Reshaping a nanobody against a bacterial DUF4410 protein

A phenylalanine in a glycine-rich loop marks the binding site on our target, a bacterial DUF4410 domain-containing protein. Beside it, helices present a mix of basic and aromatic side chains. Read every effect on binding here as a prediction from computed structures, not a measurement.

Target sequence: MKKKWMVMTAAATMAVTAQAQAQSVTLQKPVPYAEDNDISDSIKSECSIGEQLADFIKQYSSVPVELVAAAPDTGSGRVLTLEITDAVSMGNAFIGHQKFTKVRGSLYEGGEKVASFRARRNSMGGAFAGFKGSCSVLGRTVKVIGRDIAEWLAAPRDGANLGD

Starting nanobody: EVQLQASGGGLVQAGGSLRLSCAASRSDLRFADRGWYRQAPGKQRELVASIDGFGYTNYPDSVKGRFAISRDNAENTVYLQMNSLKPEDTAVYYCNTELSDDENFWGQGTQVTVSS

Modelled complex:
Amino acid sequence: MKKKWMVMTAAATMAVTAQAQAQSVTLQKPVPYAEDNDISDSIKSECSIGEQLADFIKQYSSVPVELVAAAPDTGSGRVLTLEITDAVSMGNAFIGHQKFTKVRGSLYEGGEKVASFRARRNSMGGAFAGFKGSCSVLGRTVKVIGRDIAEWLAAPRDGANLGD
Amino acid sequence: EVQLQASGGGLVQAGGSLRLSCAASRSDLRFADRGWYRQAPGKQRELVASIDGFGYTNYPDSVKGRFAISRDNAENTVYLQMNSLKPEDTAVYYCNTELSDDENFWGQGTQVTVSS
């Protein structure tokens, strides 16, 4: 008498449903300067660091980022509000000073502030300093701040101090 | 941790050309400042070309008009096109990648030899 062995392996049709991508984080481009800042008018008009910062955040971020021109409404969705609070490029031939940029930000989800940070990066221009102008050195600081913020977006912690 | 893989060196006759390349292993360096330095025997290492994250370039007078630095951010690679090579260009060429004052990386170097 032949016995049929039927091993019915239920094929786990674990369809990895590609869930609709989590809602992107909305960020204003350019990143605005804080009210009552002491940043020189020449830096604000010449260095484009607010545009660069927004672009670097988007480019480095594993979390999807949508850049918008107007200040985003924090009442719905995911919104990162950012402000450049300081940008210093002053120095002269007799006094070398560190250049730096400071940024603060808050992440809102569904109208609720869920995390915040302050960020700072300093630079003397690095190994190529003799070939860089002040705007280029400030641009370097916001490039690294952009990476810092992008990393923070992947695992936000409230009250974080990013960078230097 | 970070590897800068430089290539494209070799032996070339005076007046010839070479193209060096340097790939970085860490993806967050793709917008970093990049440069090429060279060091001949008995001499100090000197800057040959630099390119910042925005594409601005600088050259010392000794190579200006003959050398061109460029970058491909998608490939995380920097290039040095060296034209009209002279025997005094003979050196080990090092690529450099700098993201911040604290994140500064060097390649192993590639030999360039220009015979007369």

That phenylalanine is target F128, surrounded at the start by binder D33, Y37, L47, S50 and N96. The nanobody's CDR1 and CDR3 loops reach the target helix bearing R140, K143, V144 and R147. Each candidate is built from the best design so far, the baseline, and compared with it.

The first candidate pairs F31N in CDR1 with E98R in CDR3 and is predicted to bind worse. It has no reliable pose, so we reason from the baseline. There, F31 lies against target F56, Q59, Y60 and K143, while E98 forms a salt bridge with target R140. Losing the ring or reversing the charge could each hurt, and neither substitution is kept.

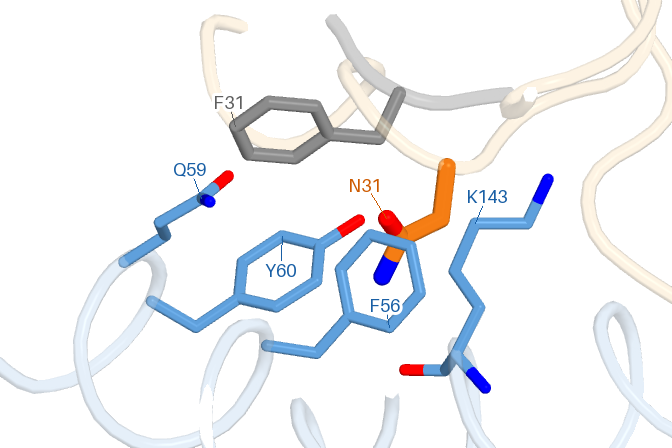
F31N is overlaid on the baseline pose near target F56, Q59, Y60 and K143, with the old side chain gray, the new orange and the target blue. Each close-up shows one of several predicted models, with close polar atoms joined by dashes; the text goes by what most predictions agree on, which may be fewer bonds.

L99F in CDR3 gives a better predicted binder and becomes the baseline. Phenylalanine retains leucine's packing against target K143, V144 and R147, reaches target Y60, and adds a backbone hydrogen bond to K143. Fuller coverage of this patch probably outweighs the loss of binder D33's salt bridge to target K143 and binder Y37's hydrogen bond to target A127.

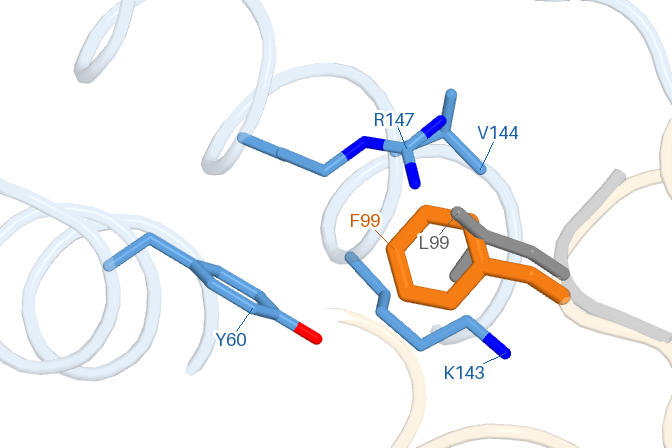
L99F is shown with target Y60, K143, V144 and R147.

R30L in CDR1 is computed to be favorable and is carried forward. Arginine hydrogen-bonds to the backbone of target Q59, which leucine only grazes, and binder D28 loses its backbone hydrogen bond to target Y60. These contacts do not explain the gain.

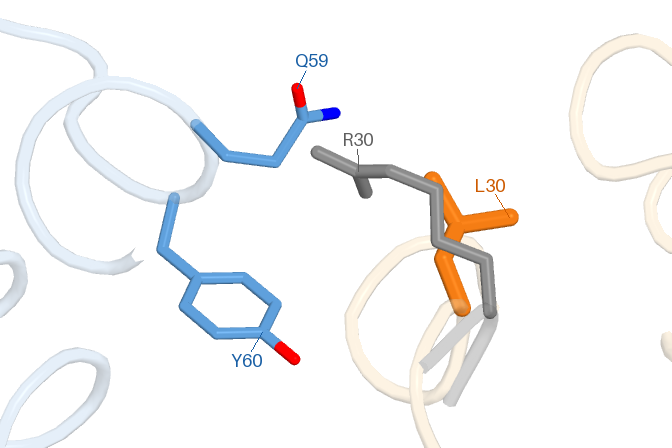
R30L appears beside target Q59 and Y60.

With R34N in CDR1, the nanobody is predicted to bind far worse, so R34 stays. Both side chains merely brush target F128, although binder E98 stops packing against target A127. So small a change hardly accounts for the result; arginine may help support the nanobody's own shape.

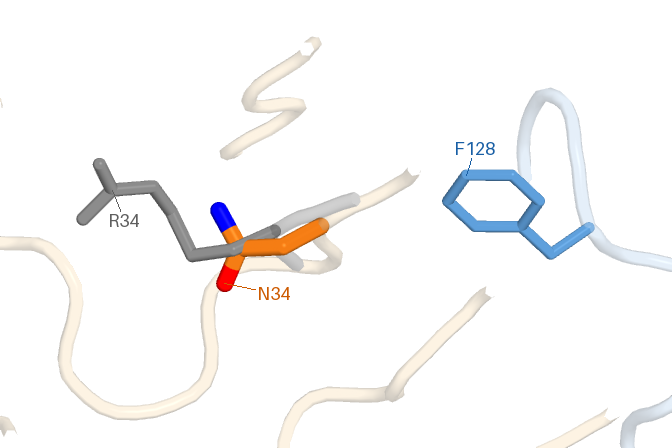
R34N is shown near target F128.

Combining F54E in CDR2 with D101H in CDR3 yields a much poorer predicted binder, which is set aside. Its placement is uncertain. In the baseline, F54 rests against target Q52, F56 and G139, while D101 hydrogen-bonds to target S123 and the M124 backbone and pairs with target R140. Either loss could be responsible.

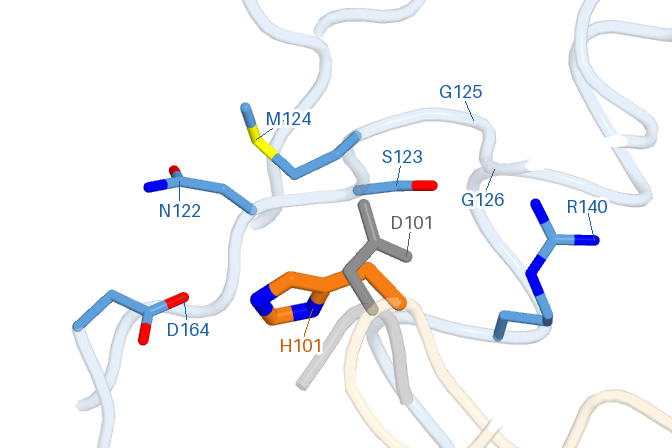
D101H is shown with target residues including S123, M124 and R140.

E98K with S100G, both in CDR3, is computed to be strongly unfavorable, and the baseline stands. No dependable pose emerges. Lysine would put a positive charge where E98 pairs with target R140. S100 bonds to that arginine through its backbone, which glycine retains but may loosen. The two effects cannot be separated.

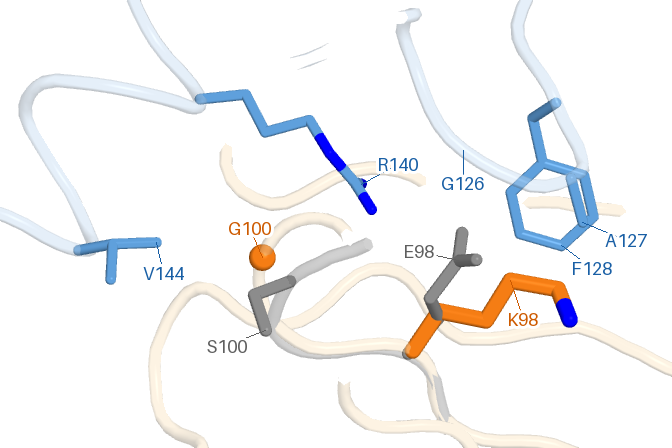
E98K and S100G are overlaid on the baseline pose near target G126, A127, F128, R140 and V144.

The candidate carrying A32S in CDR1 is predicted to bind better and takes over as the baseline. Alanine and serine both make only glancing contact with target K143. The added hydroxyl has no evident target partner, leaving the improvement unexplained.

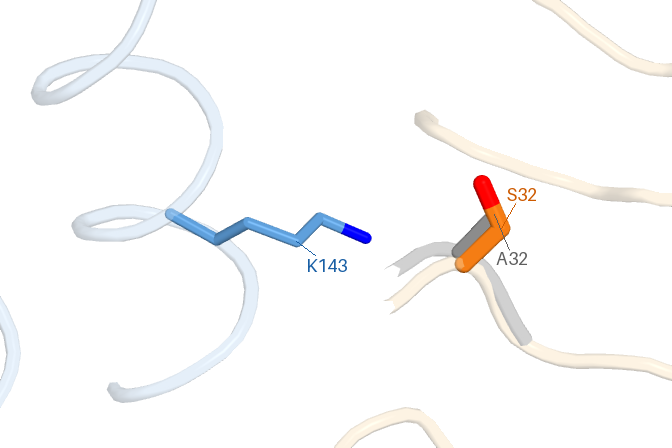
A32S appears beside target K143.

D28E in CDR1 makes a poorer predicted binder and is dropped. Both acids form a salt bridge with target R147. Glutamate gains packing against target Y60 but gives up the backbone hydrogen bond to R147, suggesting that the shorter aspartate positions the loop better.

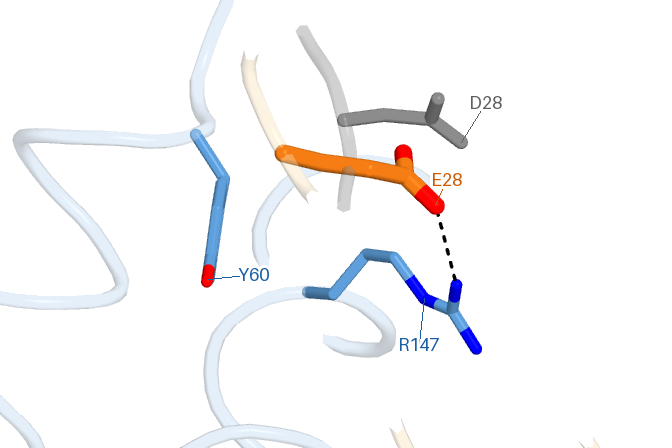
D28E is shown with target Y60 and R147.

F54E returns alongside Y56K, both in CDR2, and the pair is computed to be favorable. Both enter the baseline. E54 trades the ring's packing for a hydrogen bond to target S136, and K56 bonds to the backbone of target F131, whereas tyrosine has no lasting contact. Elsewhere, binder D28 and S100 gain packing while binder Y37 and L47 lose some. Neither substitution earns the credit alone, but tolerance of E54 here casts suspicion on D101H in the earlier pair.

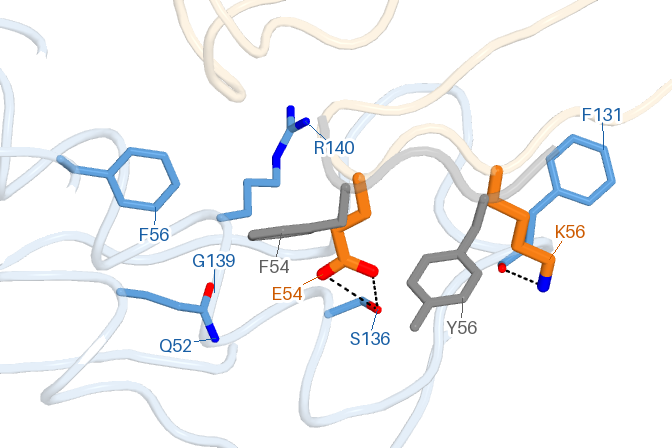
F54E and Y56K are shown with target Q52, F56, F131, S136, G139 and R140.

With E98S and D101S in CDR3, the candidate is predicted to bind much worse and is not retained. Both original acids form salt bridges with target R140. Serine can hydrogen-bond but offers no opposing charge, a plausible reason that no clear binding arrangement appears.

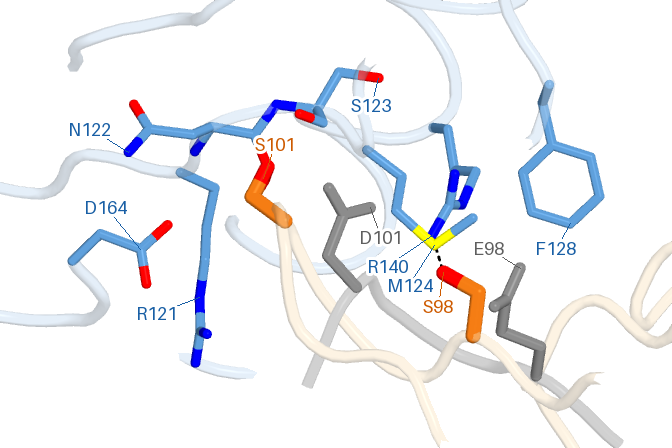
E98S and D101S appear with target residues including S123, M124, F128 and R140.

D101N alone is a far poorer predicted binder, so aspartate remains. Asparagine is nearly the same size and could in principle still bond to target S123 and M124, yet the pose becomes unreliable. Such a close analogue is informative: it points to the negative charge facing target R140 as the likely requirement.

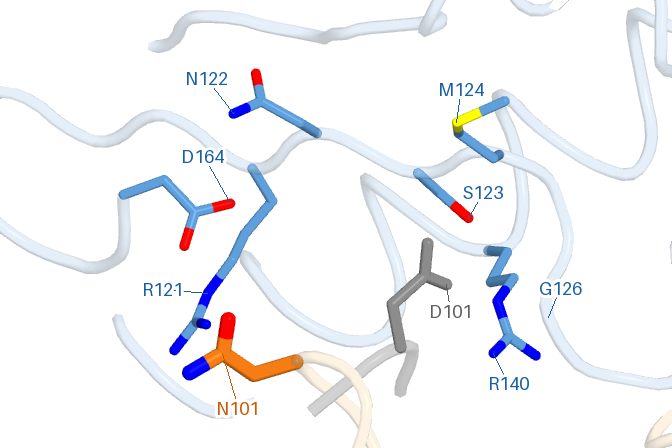
D101N is overlaid on the baseline pose near target residues including S123, M124 and R140.

F31L in CDR1 is computed to be unfavorable and is left behind. Leucine preserves packing against target F56 and the backbone hydrogen bond to target K143, but loses target Q59. The broader ring seems to cover this surface better, and a new hydrogen bond from binder E54 to target Q52 does not compensate.

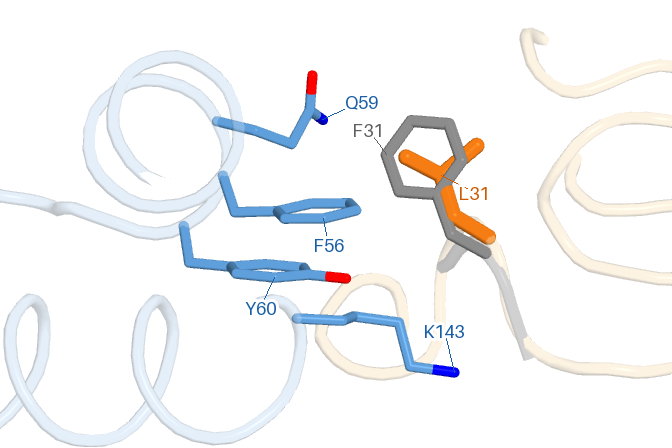
F31L is shown with target F56, Q59, Y60 and K143.

Introducing D33M in CDR1 produces a much poorer predicted binder, leaving the baseline unchanged. D33 now sits against target F128 and forms salt bridges with target K132 and R140. The candidate cannot be placed with confidence, probably because methionine offers packing without the complementary charge.

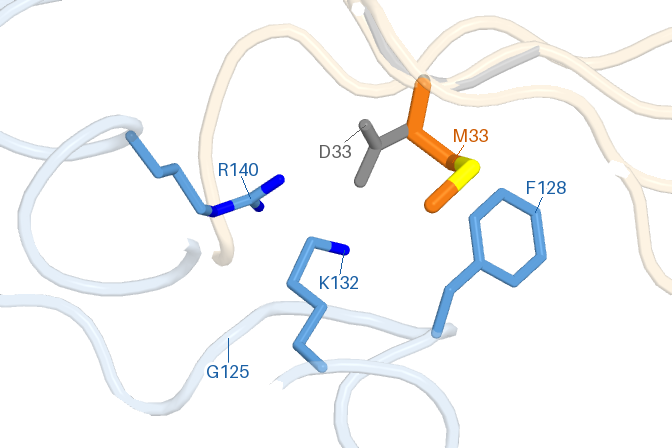
D33M is overlaid on the baseline pose near target G125, F128, K132 and R140.

The N58W candidate, altered in CDR2, is predicted to bind worse, and N58 stays. Both residues lean against target F131. The much larger tryptophan finds no additional partner, though the contacts reveal no specific cause for the penalty.

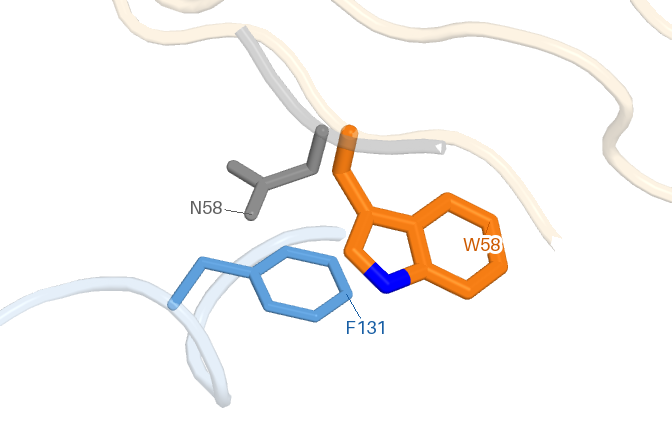
N58W appears beside target F131.

K56P in CDR2 is computed to be about neutral, so the baseline keeps lysine. Proline loses the hydrogen bond to the target F131 backbone, while binder D52 gains a salt bridge with target K132. One may offset the other.

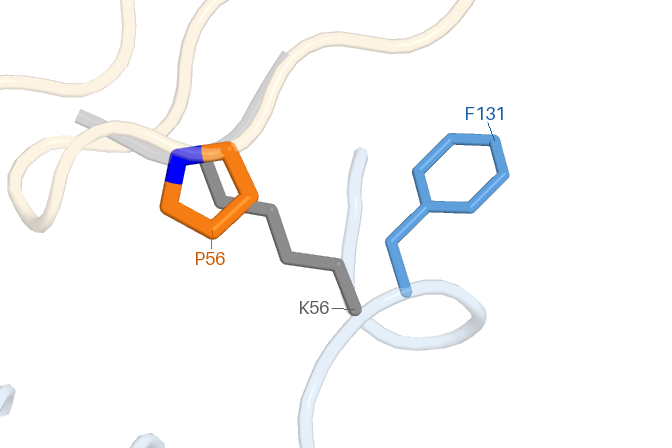
K56P is shown near target F131.

Tried again on the current baseline, D28E is still predicted to bind worse and is discarded. Glutamate keeps the salt bridge to target R147, but its packing and backbone hydrogen bond shift to target Y60. Binder L30 loses its own bond to Y60, and binder S100 loses packing against target V144. The extra length apparently disturbs the surrounding fit.

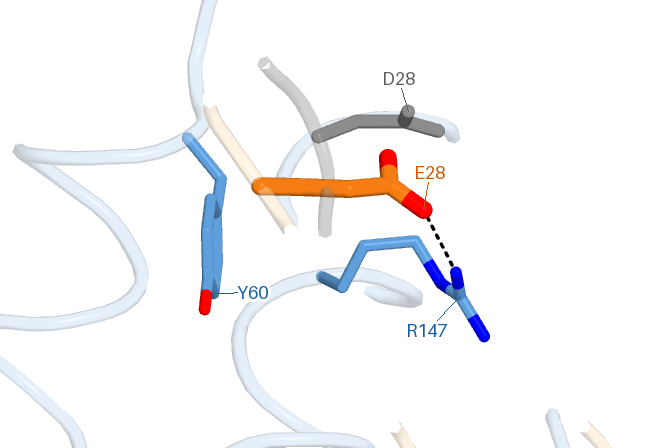
D28E appears with target Y60 and R147.

D33L in CDR1 is computed to be highly unfavorable and is not adopted. As with methionine, no trustworthy pose results. Leucine might suit target F128, but it cannot pair with target K132 or R140, reinforcing the inference that this position needs an acid.

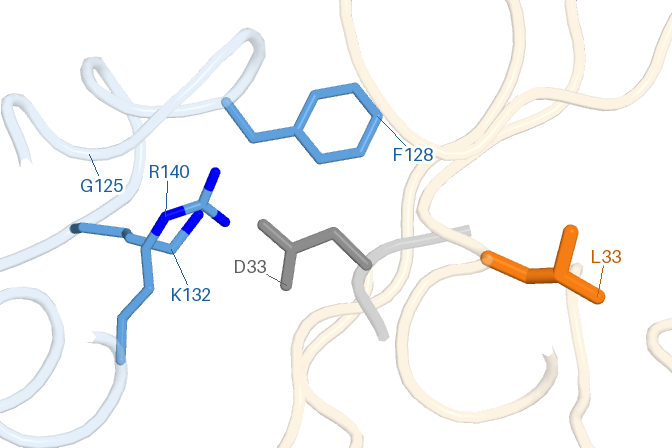
D33L is overlaid on the baseline pose near target G125, F128, K132 and R140.

F99A in CDR3 gives a far poorer predicted binder, and F99 is retained. The pose is uncertain, but a methyl group is unlikely to span target Y60, K143, V144 and R147 as the ring does. The order here, phenylalanine over leucine and alanine, suggests that nonpolar bulk matters.

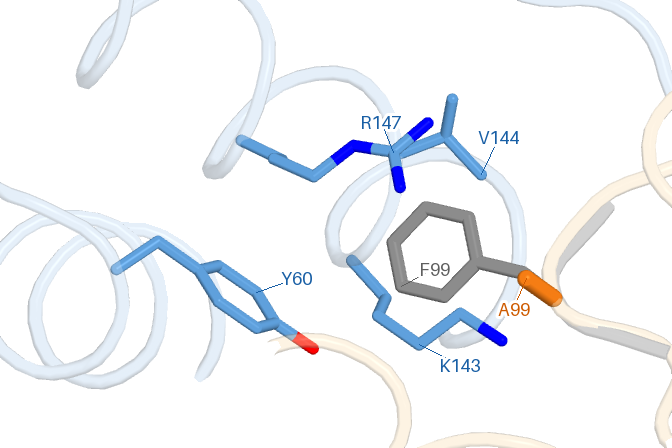
F99A is overlaid on the baseline pose near target Y60, K143, V144 and R147.

The best design overall carries R30L, A32S, F54E, Y56K and L99F. It is predicted to bind far better than the starting nanobody, and its interface is modeled with confidence.

Final sequence: EVQLQASGGGLVQAGGSLRLSCAASRSDLLFSDRGWYRQAPGKQRELVASIDGEGKTNYPDSVKGRFAISRDNAENTVYLQMNSLKPEDTAVYYCNTEFSDDENFWGQGTQVTVSS

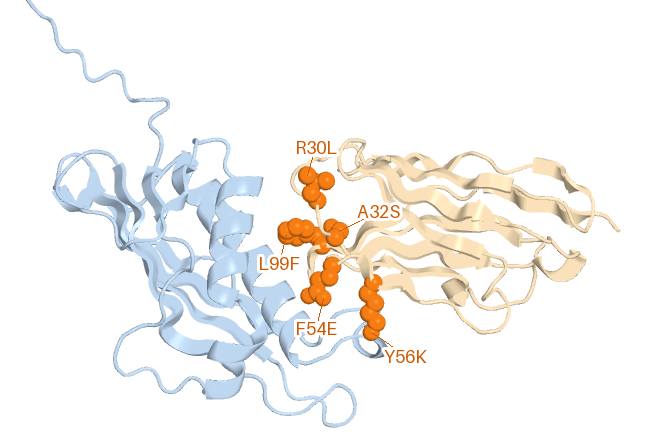
The final complex shows the target in pale blue and the binder in pale orange, with substituted side chains as orange spheres.

For this target, the predictions favor acids at binder positions 33, 98 and 101, converging on target R140, with D33 also reaching target K132 and F128. Single substitutions support this at 33 and 101, whereas E98 changes only in pairs. They also favor phenylalanine at binder 31, against target F56 and Q59, and at binder 99, against target Y60, K143, V144 and R147. At binder 28, short aspartate suits target R147 better than glutamate.

Around that core, the predictions favor binder L30, S32 and R34 for reasons the contacts leave open, and the hydrogen-bonding pair E54 and K56, although proline does about as well at 56. They argue against neutralizing or reversing the acids around target R140, shrinking binder F31 or F99, or putting tryptophan at binder 58.